# Reshaping a minibinder against a TipAS domain

The target was a TipAS antibiotic-recognition domain-containing protein from the Parcubacteria group, and the sequence used may be just one domain of it. Its binding site was largely helical, with aromatic side chains, leucines and methionines alongside charged and polar residues.

Target sequence: MEIYTEEAKQRWGHTEAFKQSQERVKQMGKAGLAKVLEEAGALTQEIAAAMKNGLAPKSEEVQKLITRHYDGLRAFYEPNLQMYRGMAKMYVDDPRFKANYENVAVGLAEYMRDGMLHYANTQEANKS

The 63-residue minibinder met this site mainly through its second and third helices and the loop between them.

Starting sequence: RFDFSSVRGLDDDEILTAAVEFEFRVTQGVANGEPSEISEDMSDEDFEVALYLLYVFLFAGLQ

In silico complex, binder last:
């Protein structure tokens, strides 16, 4: 059997985010990881519900949900806005990621991309 | 249920597909009434595969 931990280390072992993720997952354990991922799923459903209720992705209410999404990454690593923009674009540009969000709700991939990019734009403007 | 043994022998594109599918199951499956794919009683071998798929998902968008 291939050693998957060594493969991940070869690919991302030089990055601070990966090192943080290994340490934080070790600290939370199997049950903690399961809980964090379940909470992430519930948040995705809240965002989908906001979309179905006609709320704009740039609205203050949706941006509170997006803030929770961004902050949730700290379960794994300390995020930055460049990483978050990359994630947002991938949700639409990669057909595998897009299809999985579309399975939650039609239009959700682009809705999340728009909300996340707005969040990043707003946070970058407020850094001054 | 996710089949962790199916990851054996997949190429890089197949691994990314599996990672996205796994992430969807573990985040949305409980909301749909399914048991969690990650539990205290899963084998260490399965957990190691699950972690690899999670890292593939988390870092796929980073250049």
């Amino acid at each position: 059997m291939e050693i998957y931990t060594e493969e991940a280390k070869q690919r991302w072992g030089h990055t601070e985010a990966f090192k943080q993720s290994q340490e934080r997952v070790k600290q939370m354990g199997k049950a903690g990881l399961a809980k964090v991922l379940e909470e992430a799923g519930a948040l995705t459903q809240e965002i989908a519900a906001a979309m179905k209720n006609g709320l704009a992705p740039k609205s203050e209410e949706v941006q509170k949900l997006i803030t929770r999404h961004y902050d949730g990454l700290r379960a794994f690593y300390e995020p930055n806005l460049q990483m978050y923009r990359g994630m947002a674009k991938m949700y639409v540009d990669d057909p595998r990621f897009k299809a999985n969000y579309e399975n939650v709700a039609v239009g959700l991939a682009e809705y999340m991309r728009d909300g996340m990019l707005h969040y990043a734009n707003t946070q970058e403007a407020n850094k001054s | 249920r996710f089949d962790f043994s199916s990851v054996r022998g997949l190429d890089d594109d197949e691994i990314l597909t599996a990672a996205v599918e796994f992430e969807f199951r573990v985040t949305q499956g409980v909301a749909n009434g399914e048991p969690s794919e990650i539990s205290e009683d899963m084998s260490d071998e399965d957990f190691e595969v699950a972690l690899y798929l999670l890292y593939v998902f988390l870092f796929a968008g980073l250049q």

Every structure and outcome here reflects a computer model's prediction, with nothing measured at the bench. Each mutant was built on, and compared with, the best design so far, called the reference. Substitutions always refer to the binder.

## Q28V/Y55H/L58N

Predicted binding was weaker with Q28V/Y55H/L58N. In binder helix 2, valine lost Gln28's hydrogen bond to target Gln45 and its contact with Val104. In helix 3, His55 gained a hydrogen bond to target Ser21 but left Trp12, while Asn58 only grazed target Phe76, which leucine had covered. Any of these losses could have mattered.

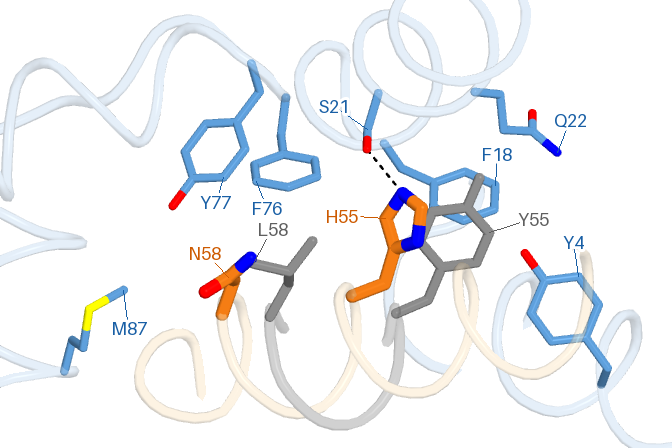
Y55H and L58N near target Phe18, Ser21 and Phe76, with old side chains in gray, new ones in orange and target residues in blue. The close-ups each come from a single predicted structure, whose polar contacts are dashed; some don't hold up in repeat predictions, and the text doesn't count them.

## I38V/Y52S/G61A

I38V/Y52S/G61A left predicted binding about the same. The binder's loop valine kept target Leu33 and Ala34 and exchanged Lys30 for Leu37. In helix 3, Ser52 traded target Glu7 and Ala8 for hydrogen bonds to Thr5, and Ala61 reached target Met87 and Met90. The starting design remained the reference.

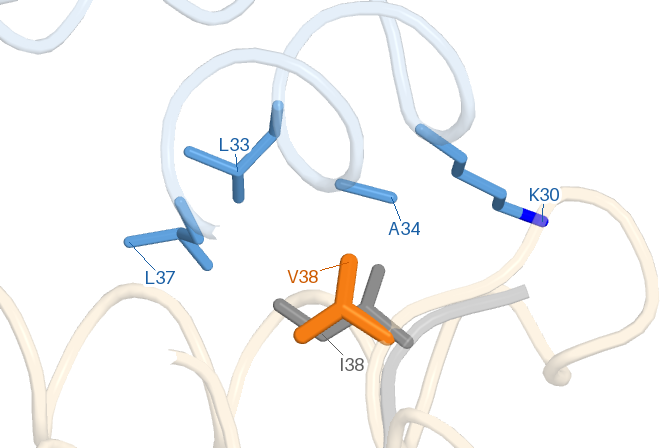
I38V beside target Lys30, Leu33, Ala34 and Leu37.

## L16V/E23S

The modelled interface held steady under L16V/E23S, both in helix 2. Binder Val16 kept target Arg96 but lost Phe97, and Ser23 gave up only a faint contact with target Leu37. Neither lost contact appeared essential.

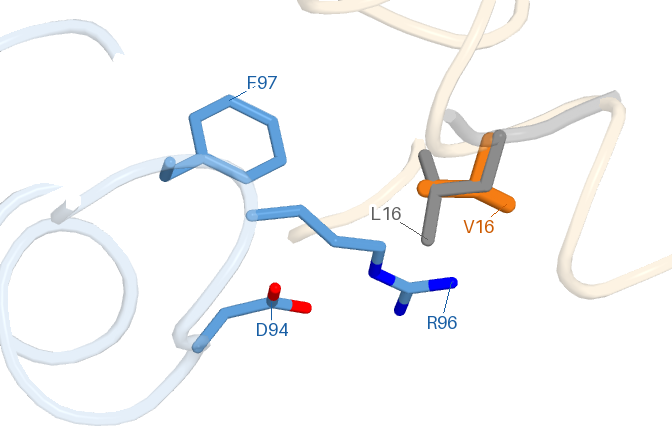
L16V with target Asp94, Arg96 and Phe97.

## I38W/L54I/F59H

The I38W/L54I/F59H mutant was predicted to bind far more weakly. Binder Phe59, in helix 3, had nestled among target Trp12, Ala17, Phe18, Ser21 and Tyr77. The smaller, more polar histidine lost Ser21 and Tyr77, and plausibly suited this aromatic pocket less well. Binder Ile54 left target Leu33 and Phe76 for Leu37. In the loop, Trp38 gained a hydrogen bond to target Lys30's backbone, but binder Met42 lost its hold on that lysine.

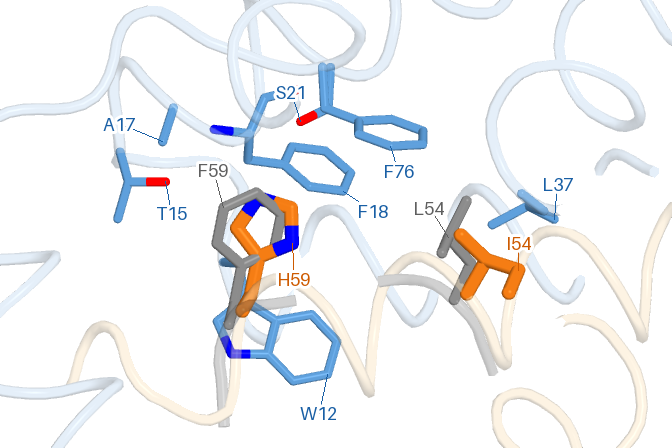
F59H and L54I among target Trp12, Phe18, Leu37 and Phe76.

## F24L/N32L/L62Y

F24L/N32L/L62Y made little difference to predicted binding. Binder Leu24 lost target Val104 but formed a backbone hydrogen bond to Asn100, position 32 stayed out of contact, and Tyr62 added target Ala17 to Met83. Binder Gln28's hydrogen bond to target Gln45 also vanished, suggesting that it was not indispensable.

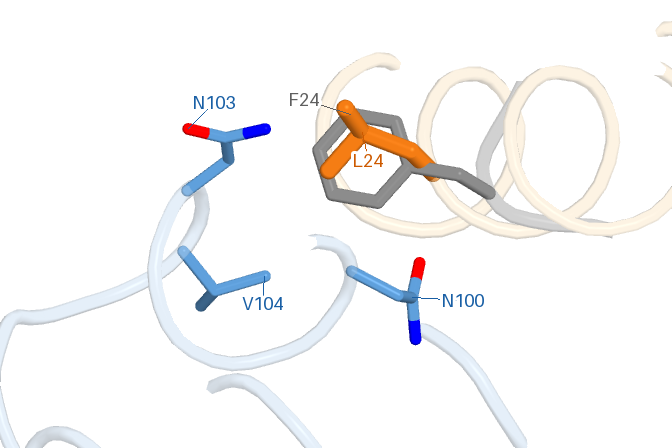
F24L next to target Asn100, Asn103 and Val104.

## L16F/E21Y/Y52L

With L16F/E21Y/Y52L, predicted binding was essentially unchanged. Binder Phe16 retained target Arg96 without Phe97, and position 21 remained off the interface. Leu52 preserved tyrosine's contacts with target Tyr4, Glu7 and Ala8, so reaching them did not require a ring.

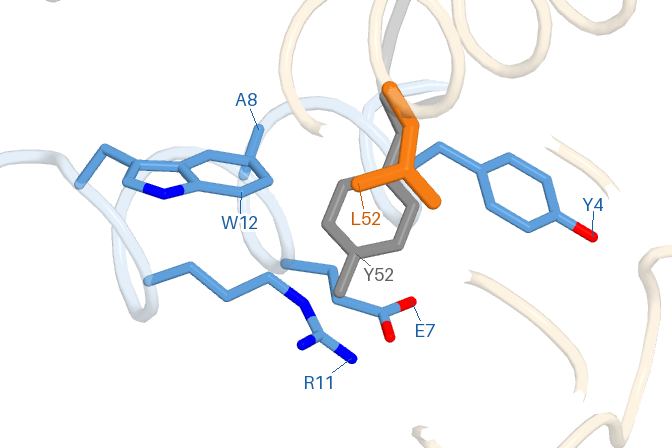
Y52L facing target Tyr4, Glu7 and Ala8.

## V56F/G61H

V56F/G61H was predicted to bind more tightly and became the reference. Near the end of binder helix 3, Gly61 had only brushed target Met90, whereas histidine lay against Met83, Gly86, Met87 and Met90. Flexible methionines mould well around rings, so filling this space probably helped. However, binder Phe56 also added target Arg11 to its Trp12 contact, and the effects were not separated.

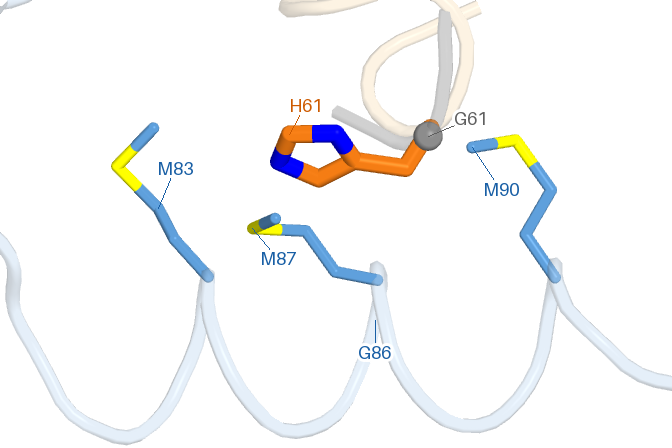
G61H amid target Met83, Gly86, Met87 and Met90.

## S43V/F59L

The modelled interface deteriorated sharply with S43V/F59L. The binder's loop Ser43 had scarcely met target Lys30, and valine made no lasting contact. Leu59 kept most of its pocket but lost target Ser21. That same loss was tolerated in L16F/E21Y/Y52L, so the missing aromatic ring seems a likelier explanation.

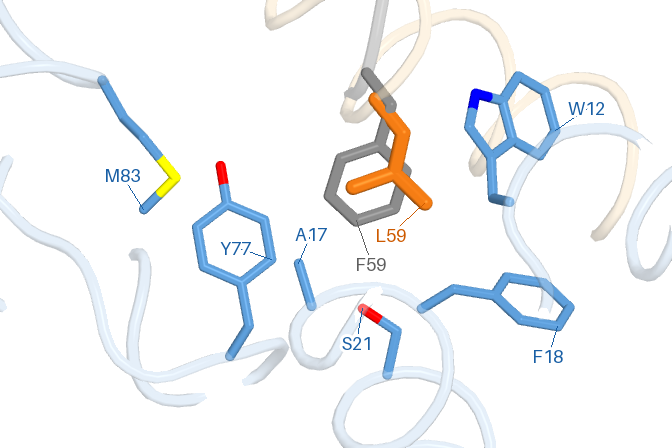
F59L surrounded by target Trp12, Phe18, Ser21 and Tyr77.

## S36F/I38E/F47M

Predicted binding was much weaker for S36F/I38E/F47M. Binder Ile38 had rested on target Lys30, Leu33 and Ala34, and glutamate lost them all, perhaps because its charge was ill suited to the nonpolar surface. Binder Met47 also let go of target Leu33. Phe36 settled against target Ala34 and Leu37, evidently without compensating.

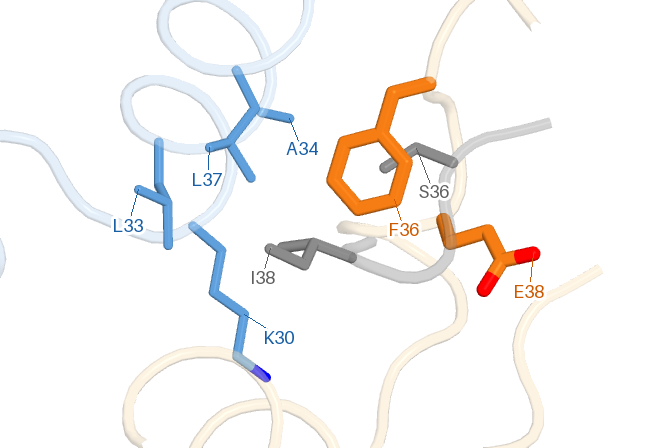
I38E and S36F alongside target Lys30, Leu33, Ala34 and Leu37.

## S39T/Y52F/F56A

The modelled interface improved with S39T/Y52F/F56A, and all three substitutions were carried forward. Binder Phe52 lost tyrosine's hydrogen bond to target Arg11 but now leaned on Arg11 and Trp12. One helical turn away, Ala56 kept only target Trp12. Shrinking position 56 may have given the neighbouring ring room to settle. The loop's Thr39, like serine, hardly engaged target Lys30.

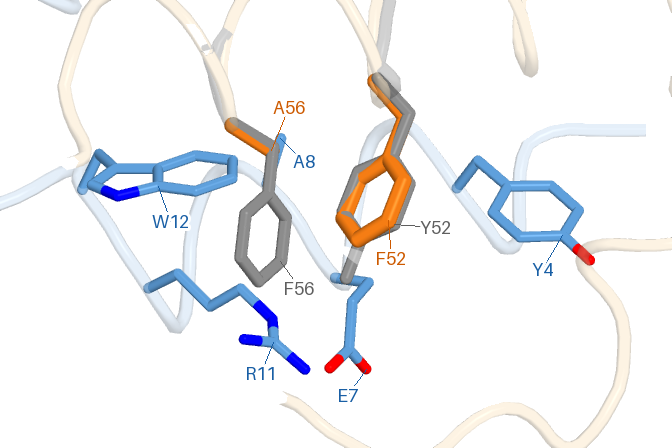
Y52F and F56A with target Tyr4, Arg11 and Trp12.

## T27M/E48Y/F57W

T27M/E48Y/F57W was predicted to bind more weakly. Binder Met27 moved from target Leu37 to Gly41 and Thr44, which binder Gln28 lost, suggesting competition for one surface. Tyr48 picked up target Glu2, while Trp57 simply retained target Phe97.

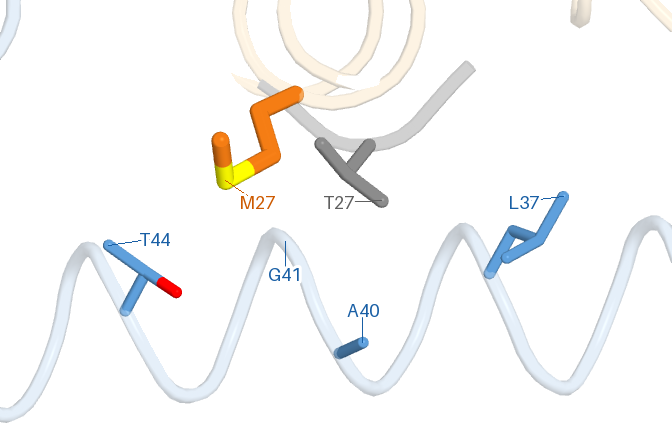
T27M near target Leu37, Gly41 and Thr44.

## L51E/F52M/A60S

Predicted binding stayed level with L51E/F52M/A60S, all in helix 3. Binder Glu51 still met target Val25, Met52 kept only target Tyr4, and Ser60 lost target Phe97. Gains elsewhere, including a hydrogen bond from binder Thr17 to target Arg96, may have offset the lost packing.

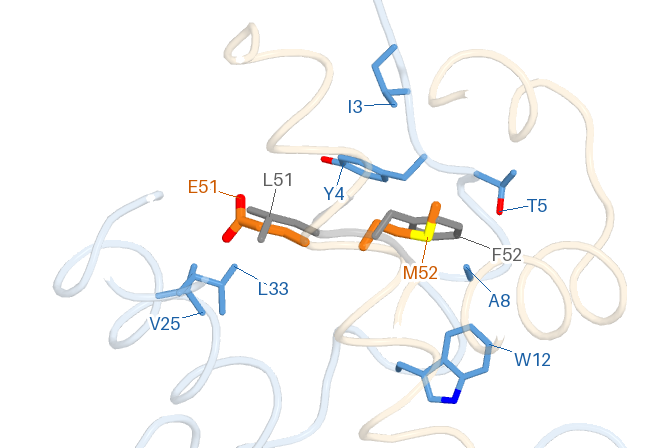
F52M and L51E beside target Tyr4, Trp12 and Val25.

## L16V/T27F/A60F

L16V/T27F/A60F made predicted binding far weaker. Binder Phe27 left target Leu37 and spread over Gly41, Thr44, Asn100, Tyr101 and Val104. Binder Gln28 again lost target Gly41 and Thr44, consistent with crowding. Val16 and Phe60 kept their partners, although the added bulk at position 60 could also have hurt.

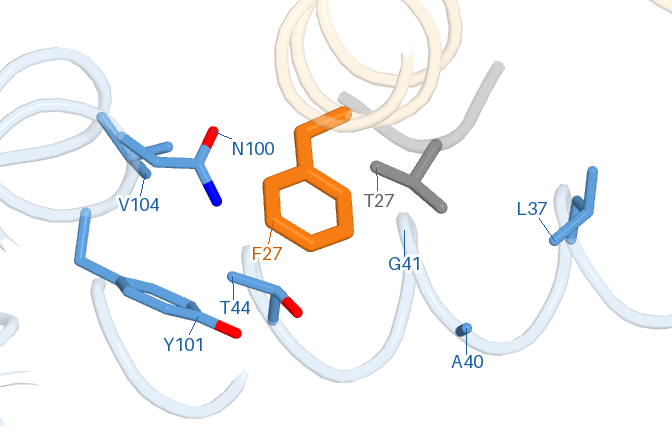
T27F among target Leu37, Gly41, Thr44 and Tyr101.

## I15K/N32R/L51T

Predicted binding was stronger with I15K/N32R/L51T, which became the new reference. Previously marginal positions in binder helix 2 engaged: Lys15 formed a salt bridge with target Glu7, and Arg32 hydrogen-bonded to target Asn103, including its backbone. These long, charged side chains plausibly outweighed Thr51's looser contact with target Val25, though no substitution was tested alone.

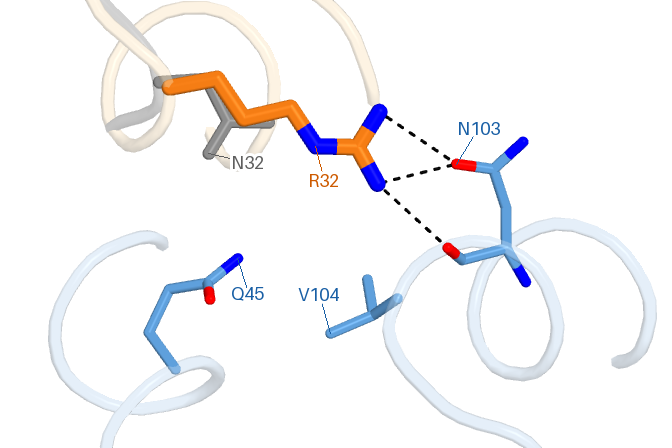
N32R with target Gln45, Asn103 and Val104.

## M42S/E45F/L54F

With M42S/E45F/L54F, the modelled interface deteriorated severely. The binder could not be placed reliably, so its new contacts offered no explanation. Beforehand, its loop Met42 had gripped target Lys30, Leu54 had lain against target Leu33 and Leu37, and Glu45 had merely skimmed target Met1.

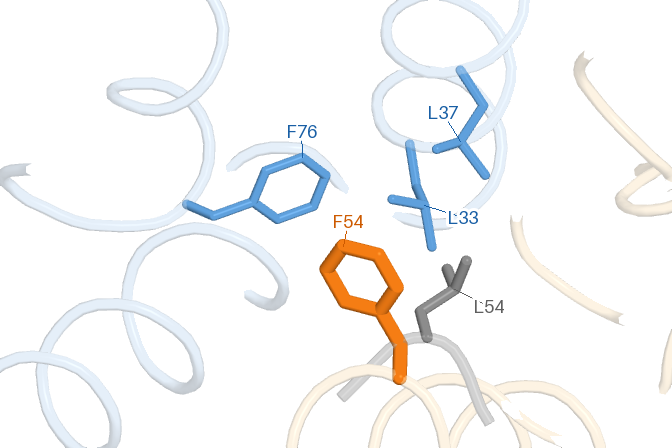
L54F shown with target Leu33, Leu37 and Phe76.

## V30P/A31E/H61P

V30P/A31E/H61P was predicted to bind about as tightly as the reference. Proline often disrupts helices, but both sat near helix ends, which may have limited the cost. Binder Pro30 kept target Glu38, and Glu31 added target Gly41 and Ala42. Pro61 retained target Met87 and Met90, trading Met83 and Gly86 for Phe97.

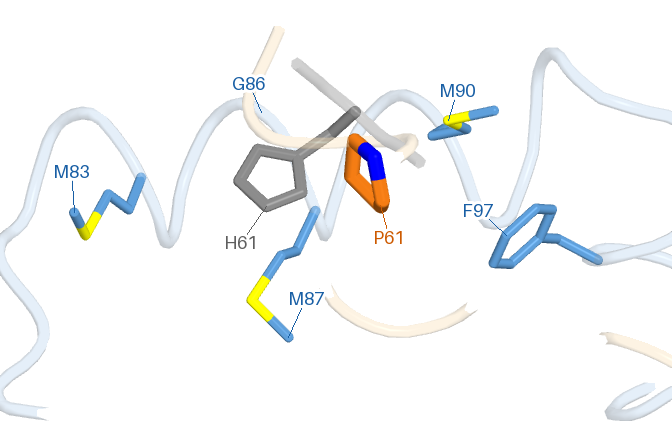
H61P next to target Met83, Met87, Met90 and Phe97.

## R8A/E40I/E48R

Much weaker predicted binding followed R8A/E40I/E48R. In binder helix 1, Ala8 preserved the backbone hydrogen bond to target Tyr4. The loop's Ile40 lost target Ala31, and Arg48 left target Met1 for a glancing contact with Tyr4. Binder Thr27 also lost target Leu37, but these modest changes did not readily explain so large a drop.

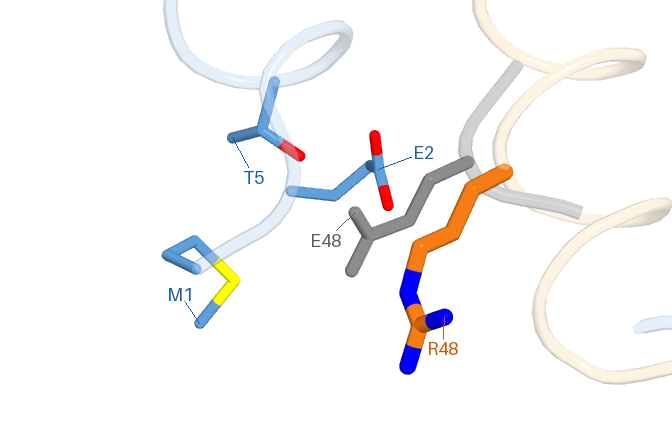
E48R near target Met1, Glu2 and Thr5.

## Q28N/F52Y/Y55E

The Q28N/F52Y/Y55E mutant was predicted to bind much more weakly. Binder Asn28, one carbon shorter than glutamine, lost target Gly41, Thr44, Gln45 and Val104. Glu55 lost target Ser21 and Gln22 and set a charge against Trp12 and Phe18, probably a poor match. New hydrogen bonds from Tyr52 to target Glu7 and Arg11 did not rescue the design.

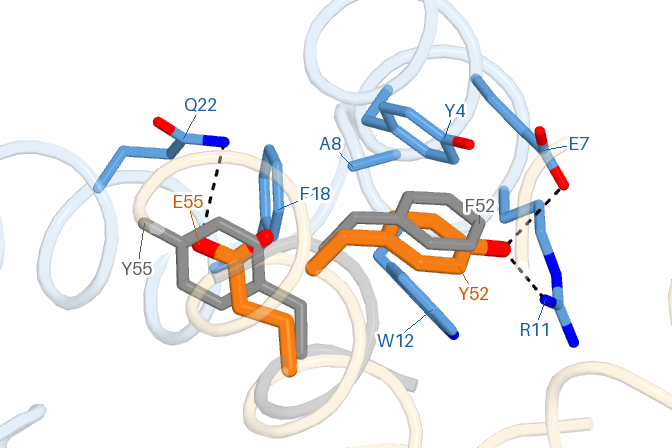
Y55E and F52Y facing target Glu7, Arg11, Trp12 and Phe18.

## The final design

The best design was the reference established by I15K/N32R/L51T. Relative to the start it carried I15K/N32R/S39T/L51T/Y52F/V56A/G61H. Its predicted binding was far stronger, and its interface was modelled with confidence.

Final sequence: RFDFSSVRGLDDDEKLTAAVEFEFRVTQGVARGEPSEITEDMSDEDFEVATFLLYAFLFAHLQ

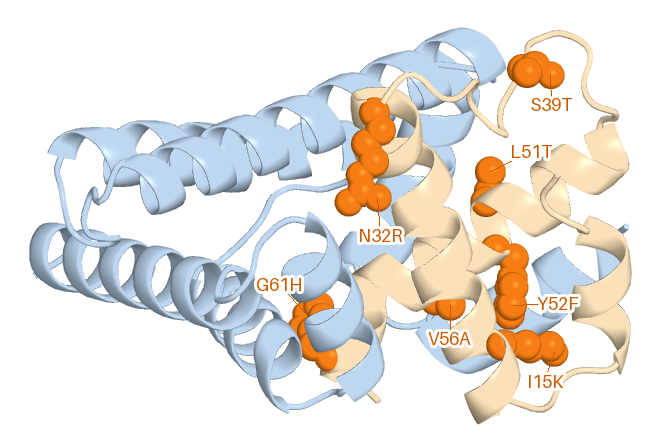
The final complex, with the target in pale blue, the binder in pale orange and side chains that differ from the start as orange spheres.

## What this target wants from a binder

Substitutions always came in groups, so lessons about single positions are inferences. The predictions favored a largely nonpolar face on binder helix 3, with Tyr55 and Phe59 against target Trp12 and Phe18, Leu54 against target Leu33 and Leu37, and Leu58 against target Phe76. They also favored histidine at position 61 among the target's methionines, with proline tolerated. Phe52 paired well with a small Ala56, although position 52 accepted varied side chains.

On binder helix 2, the predictions favored a compact Thr27 and long polar side chains: Gln28 reaching target Gln45 and Val104, Lys15 opposite target Glu7, and Arg32 beside target Asn103. The loop did best with isoleucine or valine at 38, against target Leu33 and Ala34, and with Met42 on target Lys30.

The changes to avoid were those recurring in mutants with weaker predicted binding: shortening binder Gln28, adding bulk at 27, putting tryptophan or glutamate at 38, and replacing Leu54, Tyr55 or Phe59.